# Side-chain swaps in a minibinder against GldH

The target was the gliding motility lipoprotein GldH from Persicobacter, possibly a single domain of it.

Target sequence: MKRLKFCLLACMALAFFACDSGQVYEAMHKFEGQKWEDEDAPKFDFSIPDPGQEYNVACLIRNTLQYPKHNIYLTYTLEDSTGQVLDSQLLKKDLFDPVTGRPLGTGIGDIFDHEFMLKEHFKFPQRGGYRLKLQQFVRNEETSLPEIVAVGIRVSKSN

Starting 72-residue binder: NDEEEFGNEESRERFLDQVEAGVPVLMHMARKKGVKPKDFTLTDEEKEEFKRKFGFTSKMLEESLKELHELQ

A model of the two together, with the target as the first chain:
Amino acid sequence: MKRLKFCLLACMALAFFACDSGQVYEAMHKFEGQKWEDEDAPKFDFSIPDPGQEYNVACLIRNTLQYPKHNIYLTYTLEDSTGQVLDSQLLKKDLFDPVTGRPLGTGIGDIFDHEFMLKEHFKFPQRGGYRLKLQQFVRNEETSLPEIVAVGIRVSKSN
Amino acid sequence: NDEEEFGNEESRERFLDQVEAGVPVLMHMARKKGVKPKDFTLTDEEKEEFKRKFGFTSKMLEESLKELHELQ
Repeated sequence: MKRLKFCLLACMALAFFACDSGQVYEAMHKFEGQKWEDEDAPKFDFSIPDPGQEYNVACLIRNTLQYPKHNIYLTYTLEDSTGQVLDSQLLKKDLFDPVTGRPLGTGIGDIFDHEFMLKEHFKFPQRGGYRLKLQQFVRNEETSLPEIVAVGIRVSKSN
Repeated sequence: NDEEEFGNEESRERFLDQVEAGVPVLMHMARKKGVKPKDFTLTDEEKEEFKRKFGFTSKMLEESLKELHELQ
């Protein structure tokens, strides 16, 4: 009985792994208490195996339906292994429609996932390690964003 | 052509979005320095670094700083 159930779980796990074609890196950073403090700047370290290949880099955000704002202000900073900044942008992104208040992400229940493209068809200057840092900023004197479950990045080959 | 007019309007919207997003970054910088938003300033070198890092124009940064100084 247990061996049959184990075989079924193993088959499902194998099918899952077969769907990762083209992805180089994906990671999420979960926030304790679903609260993103401005001093908590998650860092994502990844490797580029082929600098002749073009890549897409996306920012991932997971929020709850209880998120109290329509948008989020954030920066990303892309660095090479020496800490040299290759690219950095300041972004305002909508998590809810500012007119209707409807959630803009995808999800089931009260959790919504967003994917925001940061770089498309991007060539990294050399093989090796890179770091992308995400940092949120709040207007006025607030320092935290409630109801942010996790943030992350995805790096994939461009087609 | 209508595409040029829409492009100019989209340019204005991007300008306003960048000015808006600049304010919380400057607020964070002021807090790290222990300076009240109304008193926060950047040196000429810091302004050039901010502009280069975030693709800001001088006008965008000036407007962000103005808005920061007017926050209550």

The binder's first helix lay across the target's strand residues Tyr73, Leu90 and Phe137, with salt bridges to the target's Lys92 and Asp38. Its second helix reached target residues 88–90, and its third paired with the target's Arg139. Every structure and binding outcome here was computed, not measured.

## Design 1: E20R, V25N, K53H

The binder's Glu20 hydrogen-bonded to the target's Tyr73 and paired with Lys92, Val25 touched Leu90 and Phe137, and Lys53 rested on Ser88. The way I see it, these swaps were a large loss for predicted binding, and the starting design remained the current lead. No reliable pose emerged. Arginine facing Lys92, or asparagine on a greasy patch, could have been responsible.

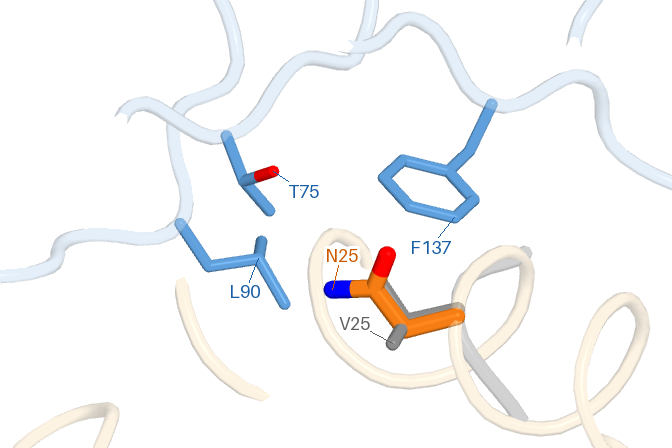
V25N overlaid on the earlier pose near Thr75, Leu90 and Phe137, with the old side chain gray, the new one orange and target residues blue. Throughout, dashed lines are the polar contacts of just the one model drawn; the text goes by what most predictions agree on, which may be fewer bonds.

## Design 2: F56M

Phe56, in a binder loop, sat against the target's Leu90. Due to this swap, the modelled interaction was reinforced, making this the current lead. Met56 kept that contact, and the binder's Phe54 gained one with Ser88. Flexible methionine may have let its neighbors settle.

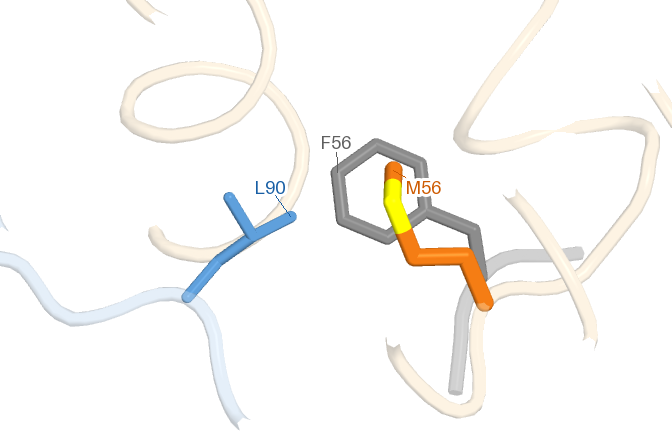
F56M beside the target's Leu90.

## Design 3: Q18K

The binder's Gln18 only grazed the target's Leu90. After the swap, predicted affinity was much lower, so it was dropped. The binder had no dependable placement. So light a contact hardly explains that, though added positive charge near the target's Lys92 might.

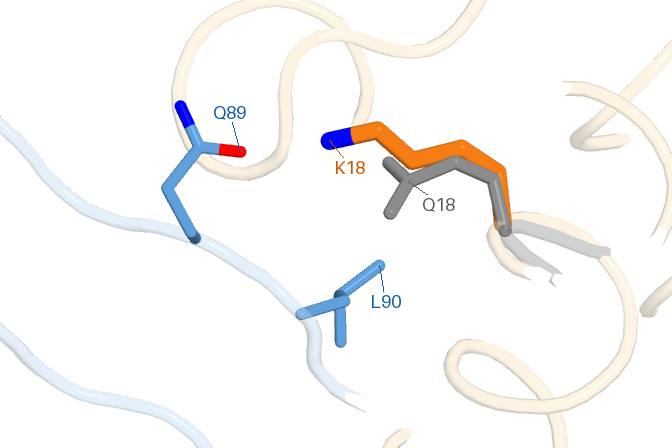
Q18K overlaid on the earlier pose near the target's Gln89 and Leu90.

## Design 4: Q18I, R31H, M56K

On the binder, Gln18 brushed the target's Leu90, Met56 leaned on it, and Arg31 paired with Asp38 and touched Thr143. Per the predictions, the trio appeared to compromise binding badly, and the current lead stood. No convincing complex formed. Shortening Arg31 probably cost a salt bridge, but any of the swaps could have mattered.

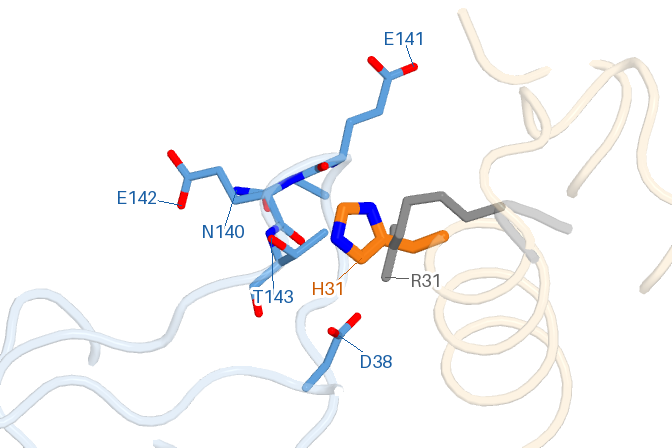
R31H overlaid on the earlier pose near the target's Asp38 and residues 140–143.

## Design 5: E20D, P24A, F54H

The binder's Glu20 engaged the target's Tyr73, Lys92 and Arg139. Pro24 covered Tyr73 and residues 137–139, while Phe54 lay on Thr75 and residues 88–90. To my eye, this was a large gain for predicted binding, and all three swaps entered the current lead.

Asp20 kept the Tyr73 hydrogen bond and formed salt bridges with both Lys92 and Arg139. Ala24 retained most of proline's contacts and may have relaxed the helix. His54 hydrogen-bonded to Thr75, reached Phe137 and made a backbone-to-backbone bond with Leu90. The binder's Gln18 also bonded to Leu90's backbone, while Met56 lost touch with that residue. The richer polar network plausibly helped, though no swap can be credited alone.

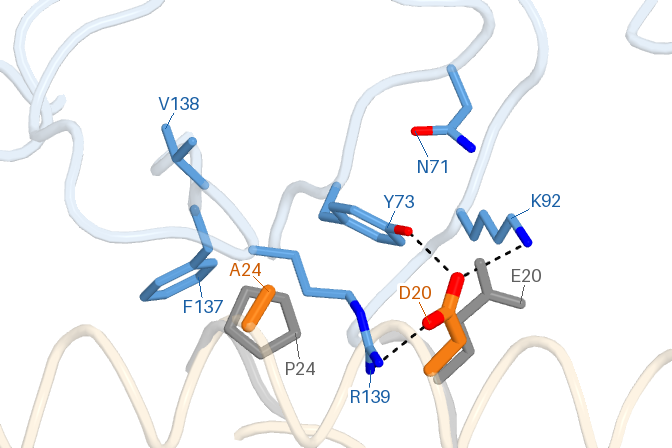
E20D and P24A near the target's Tyr73, Lys92, Phe137 and Arg139.

## Design 6: M27Y, G55A, E67S

The binder's Met27 lay on the target's Arg139 and Asn140, Gly55 made a backbone hydrogen bond to Gln89, and Glu67 paired with Arg139. With these swaps, the modelled interaction was severely undermined, and none was kept. Tyr27 added a bond to Glu141's backbone, but Ala55 merely touched Gln89 and Ser67 made no lasting contact. The lost polar links probably outweighed the new one.

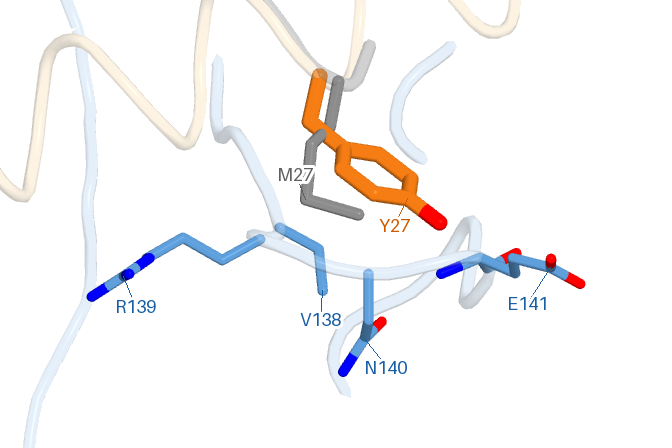
M27Y beside the target's residues 138–141.

## Design 7: Q18R, V23A, H28R

The binder's Gln18 bonded to the backbone of the target's Leu90, Val23 touched Arg139, and His28 bonded to Asp38 and touched Phe137. After these swaps, expected affinity was far lower, leaving the current lead in place. Arg18 kept its bond and Arg28 gained a salt bridge with Asp38, but Ala23 lost Arg139 and the binder's Ala24 lost Phe137. Extra charge pairing seemingly could not make up for thinner packing.

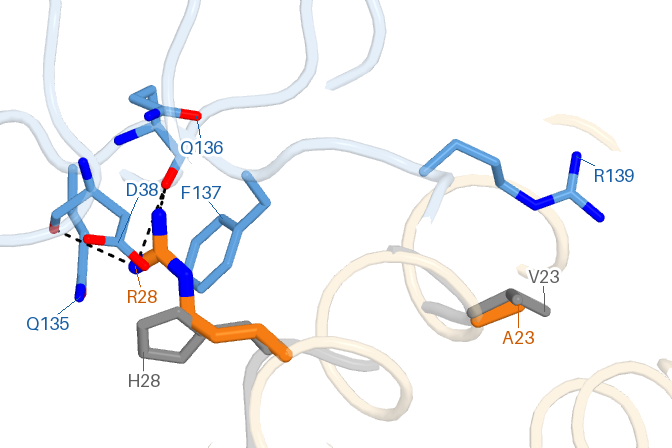
H28R and V23A near the target's Asp38, Phe137 and Arg139.

## Design 8: G22S

The binder's Gly22 scarcely reached the target's Leu90. In the predictions, serine appeared to compromise binding heavily, and it was discarded. Ser22 was just as marginal a contact, but the binder lost hydrogen bonds from Gln18 to Leu90, Asp20 to Tyr73 and His54 to Thr75. Even a small side chain may have nudged the helix out of position.

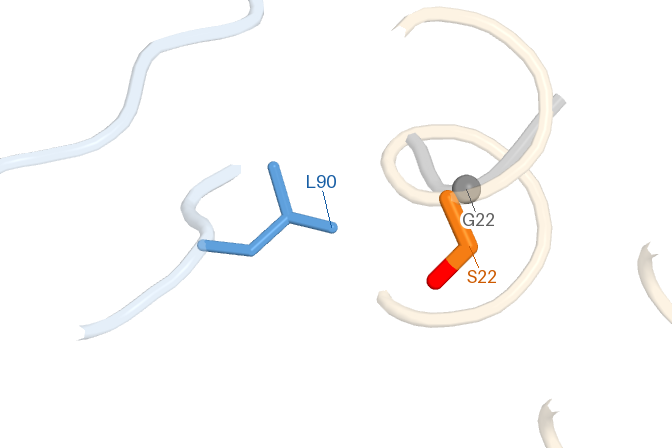
G22S beside the target's Leu90.

## Design 9: M27S

The binder's Met27 stretched along the target's Arg139 and Asn140. I read the swap as a loss for predicted binding, and methionine stayed. Ser27 bonded to Arg139's backbone but no longer reached Asn140, suggesting that coverage of this loop mattered more than an added hydrogen bond.

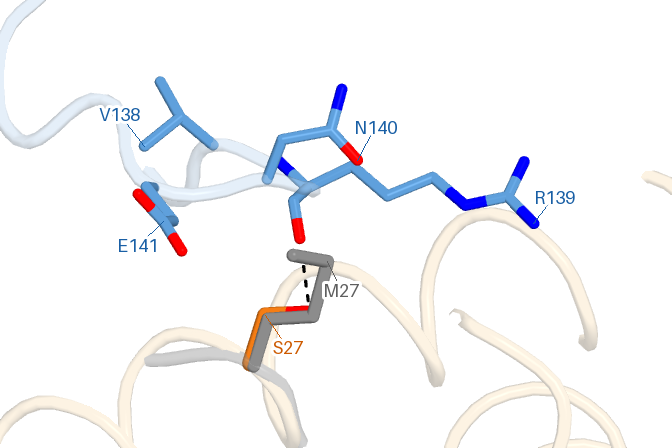
M27S beside the target's residues 138–141.

## Design 10: D20E, H54F, G55N

The binder's Asp20 paired with the target's Lys92 and Arg139, His54 bonded to Thr75 and Leu90, and Gly55 bonded to Gln89. Due to these swaps, the computed interaction was undermined, so the current lead held. Glu20 lost the Arg139 salt bridge, Phe54 made neither of histidine's bonds, and Asn55 barely met Gln89. This hinted that Design 5's polar network mattered, without separating its parts.

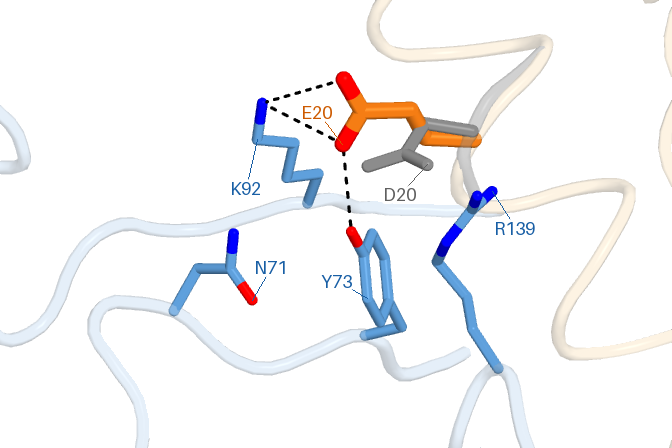
D20E near the target's Tyr73, Lys92 and Arg139.

## Design 11: D20Y, K32L, H54R

The binder's Asp20 linked the target's Tyr73, Lys92 and Arg139, Lys32 paired with Glu39, and His54 sat against Thr75, Leu90 and Phe137. Afterward, predicted affinity was much lower, and the swaps were left behind. No trustworthy pose was found. Replacing an acid between two positive residues with bulky tyrosine was one plausible cause.

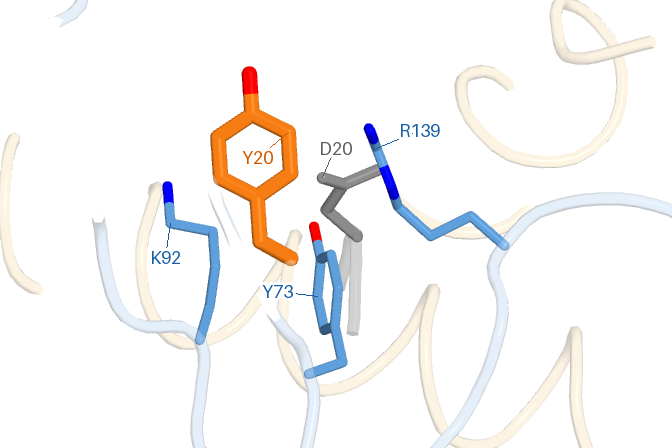
D20Y overlaid on the earlier pose near the target's Tyr73, Lys92 and Arg139.

## Design 12: D17E

The binder's Asp17 formed a salt bridge with the target's Lys92. Per the modelling, glutamate appeared to compromise binding and was not adopted. Glu17 still touched Lys92, but the salt bridge was gone, probably because the longer side chain misplaced the charge.

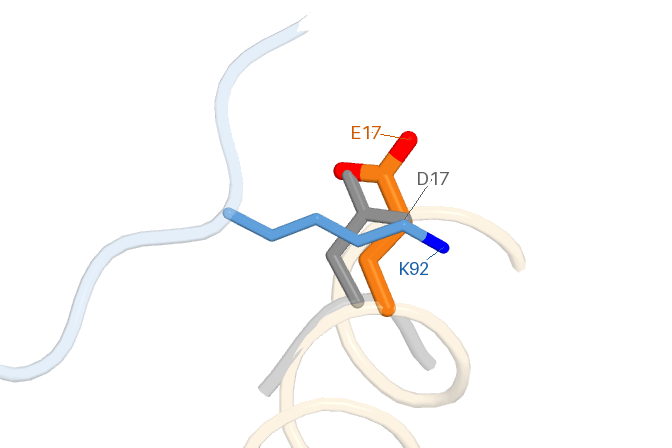
D17E beside the target's Lys92.

## Design 13: A21L

The binder's Ala21 nestled against the target's Tyr73 and Leu90. As I see it, leucine was a major loss for predicted binding, so alanine remained. The complex had no reliable arrangement, and I suspect leucine simply did not fit.

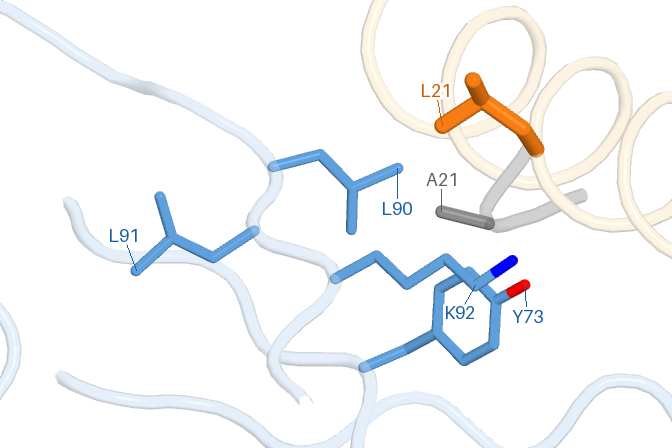
A21L overlaid on the earlier pose near the target's Tyr73 and residues 90–92.

## Design 14: H28D

The binder's His28 hydrogen-bonded to the target's Asp38 and rested on Phe137. Due to the swap, the modelled interaction was greatly undermined, and the current lead stood. Asp28 only skimmed Arg139 and Asn140, and the binder's Lys32 lost its salt bridge with Glu39. Repulsion from the target's Asp38 and Glu39 likely displaced the helix.

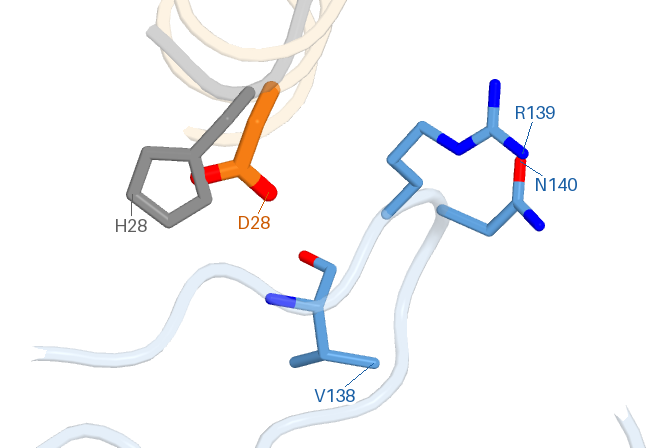
H28D near the target's residues 138–140, with the old binder overlaid on the new pose.

## Design 15: H28S

Again the swap replaced the binder's His28, which contacted the target's Asp38 and Phe137. After it, predicted affinity was higher, and this became the current lead. Ser28 hardly touched either residue, and the Lys32 salt bridge disappeared here too, so the contacts do not explain the gain. Perhaps a small, neutral side chain eased crowding without aspartate's repulsion.

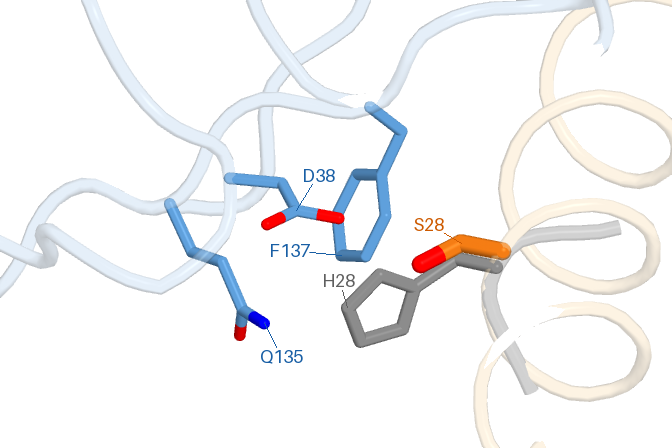
H28S near the target's Asp38, Gln135 and Phe137.

## Design 16: V25L, K53V, E67Q

The binder's Val25 touched the target's Leu90 and Phe137, Lys53 hydrogen-bonded to Ser88 and Gln135, and Glu67 paired with Arg139. In the modelling, this set appeared to compromise binding severely and was rejected. No credible pose remained. Crowding at position 25 or lost polar contacts could each have contributed.

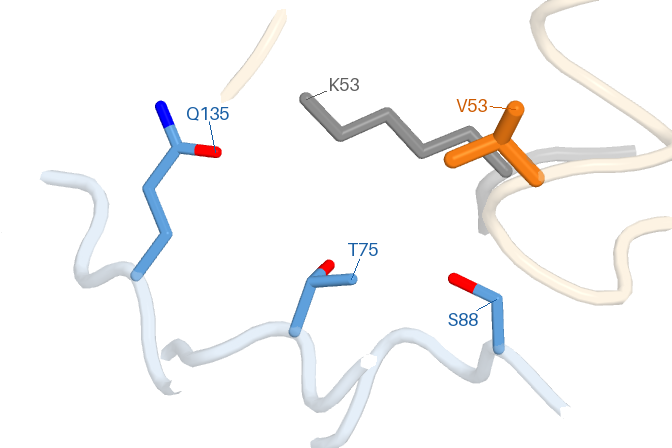
K53V overlaid on the earlier pose near the target's Thr75, Ser88 and Gln135.

## What this target wants

The best was Design 15, carrying E20D, P24A, H28S, F54H and F56M. It had a confidently modelled interface and far better predicted binding than the start.

Final sequence: NDEEEFGNEESRERFLDQVDAGVAVLMSMARKKGVKPKDFTLTDEEKEEFKRKHGMTSKMLEESLKELHELQ

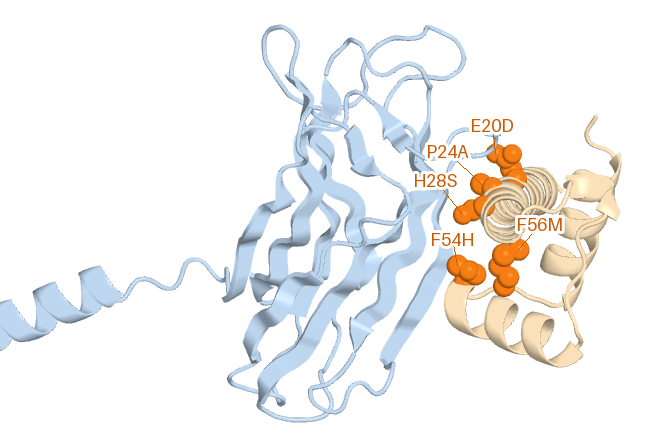
The final complex, with the target pale blue, the binder pale orange and side chains that differ from the start as orange spheres.

The predictions favored a close-fitting first helix, with compact Ala21, Gly22, Ala24 and Val25 over the target's Tyr73, Leu90 and Phe137. They favored short acids, Asp17 and Asp20, facing the target's Lys92, with Asp20 also reaching Arg139. On the binder's side, Gln18 and His54 supplied hydrogen bonds to the target's strands, Met27 covered the Arg139 loop, and small, neutral serine suited position 28.

The binder's Arg31 and Glu67 kept salt bridges to the target's Asp38 and Arg139, although they, like positions 20, 24, 25 and 54, were only changed in combination. The predictions argued against added bulk at binder positions 21 and 22, lysine at 18, a longer acid at 17, serine at 27 and negative charge at 28.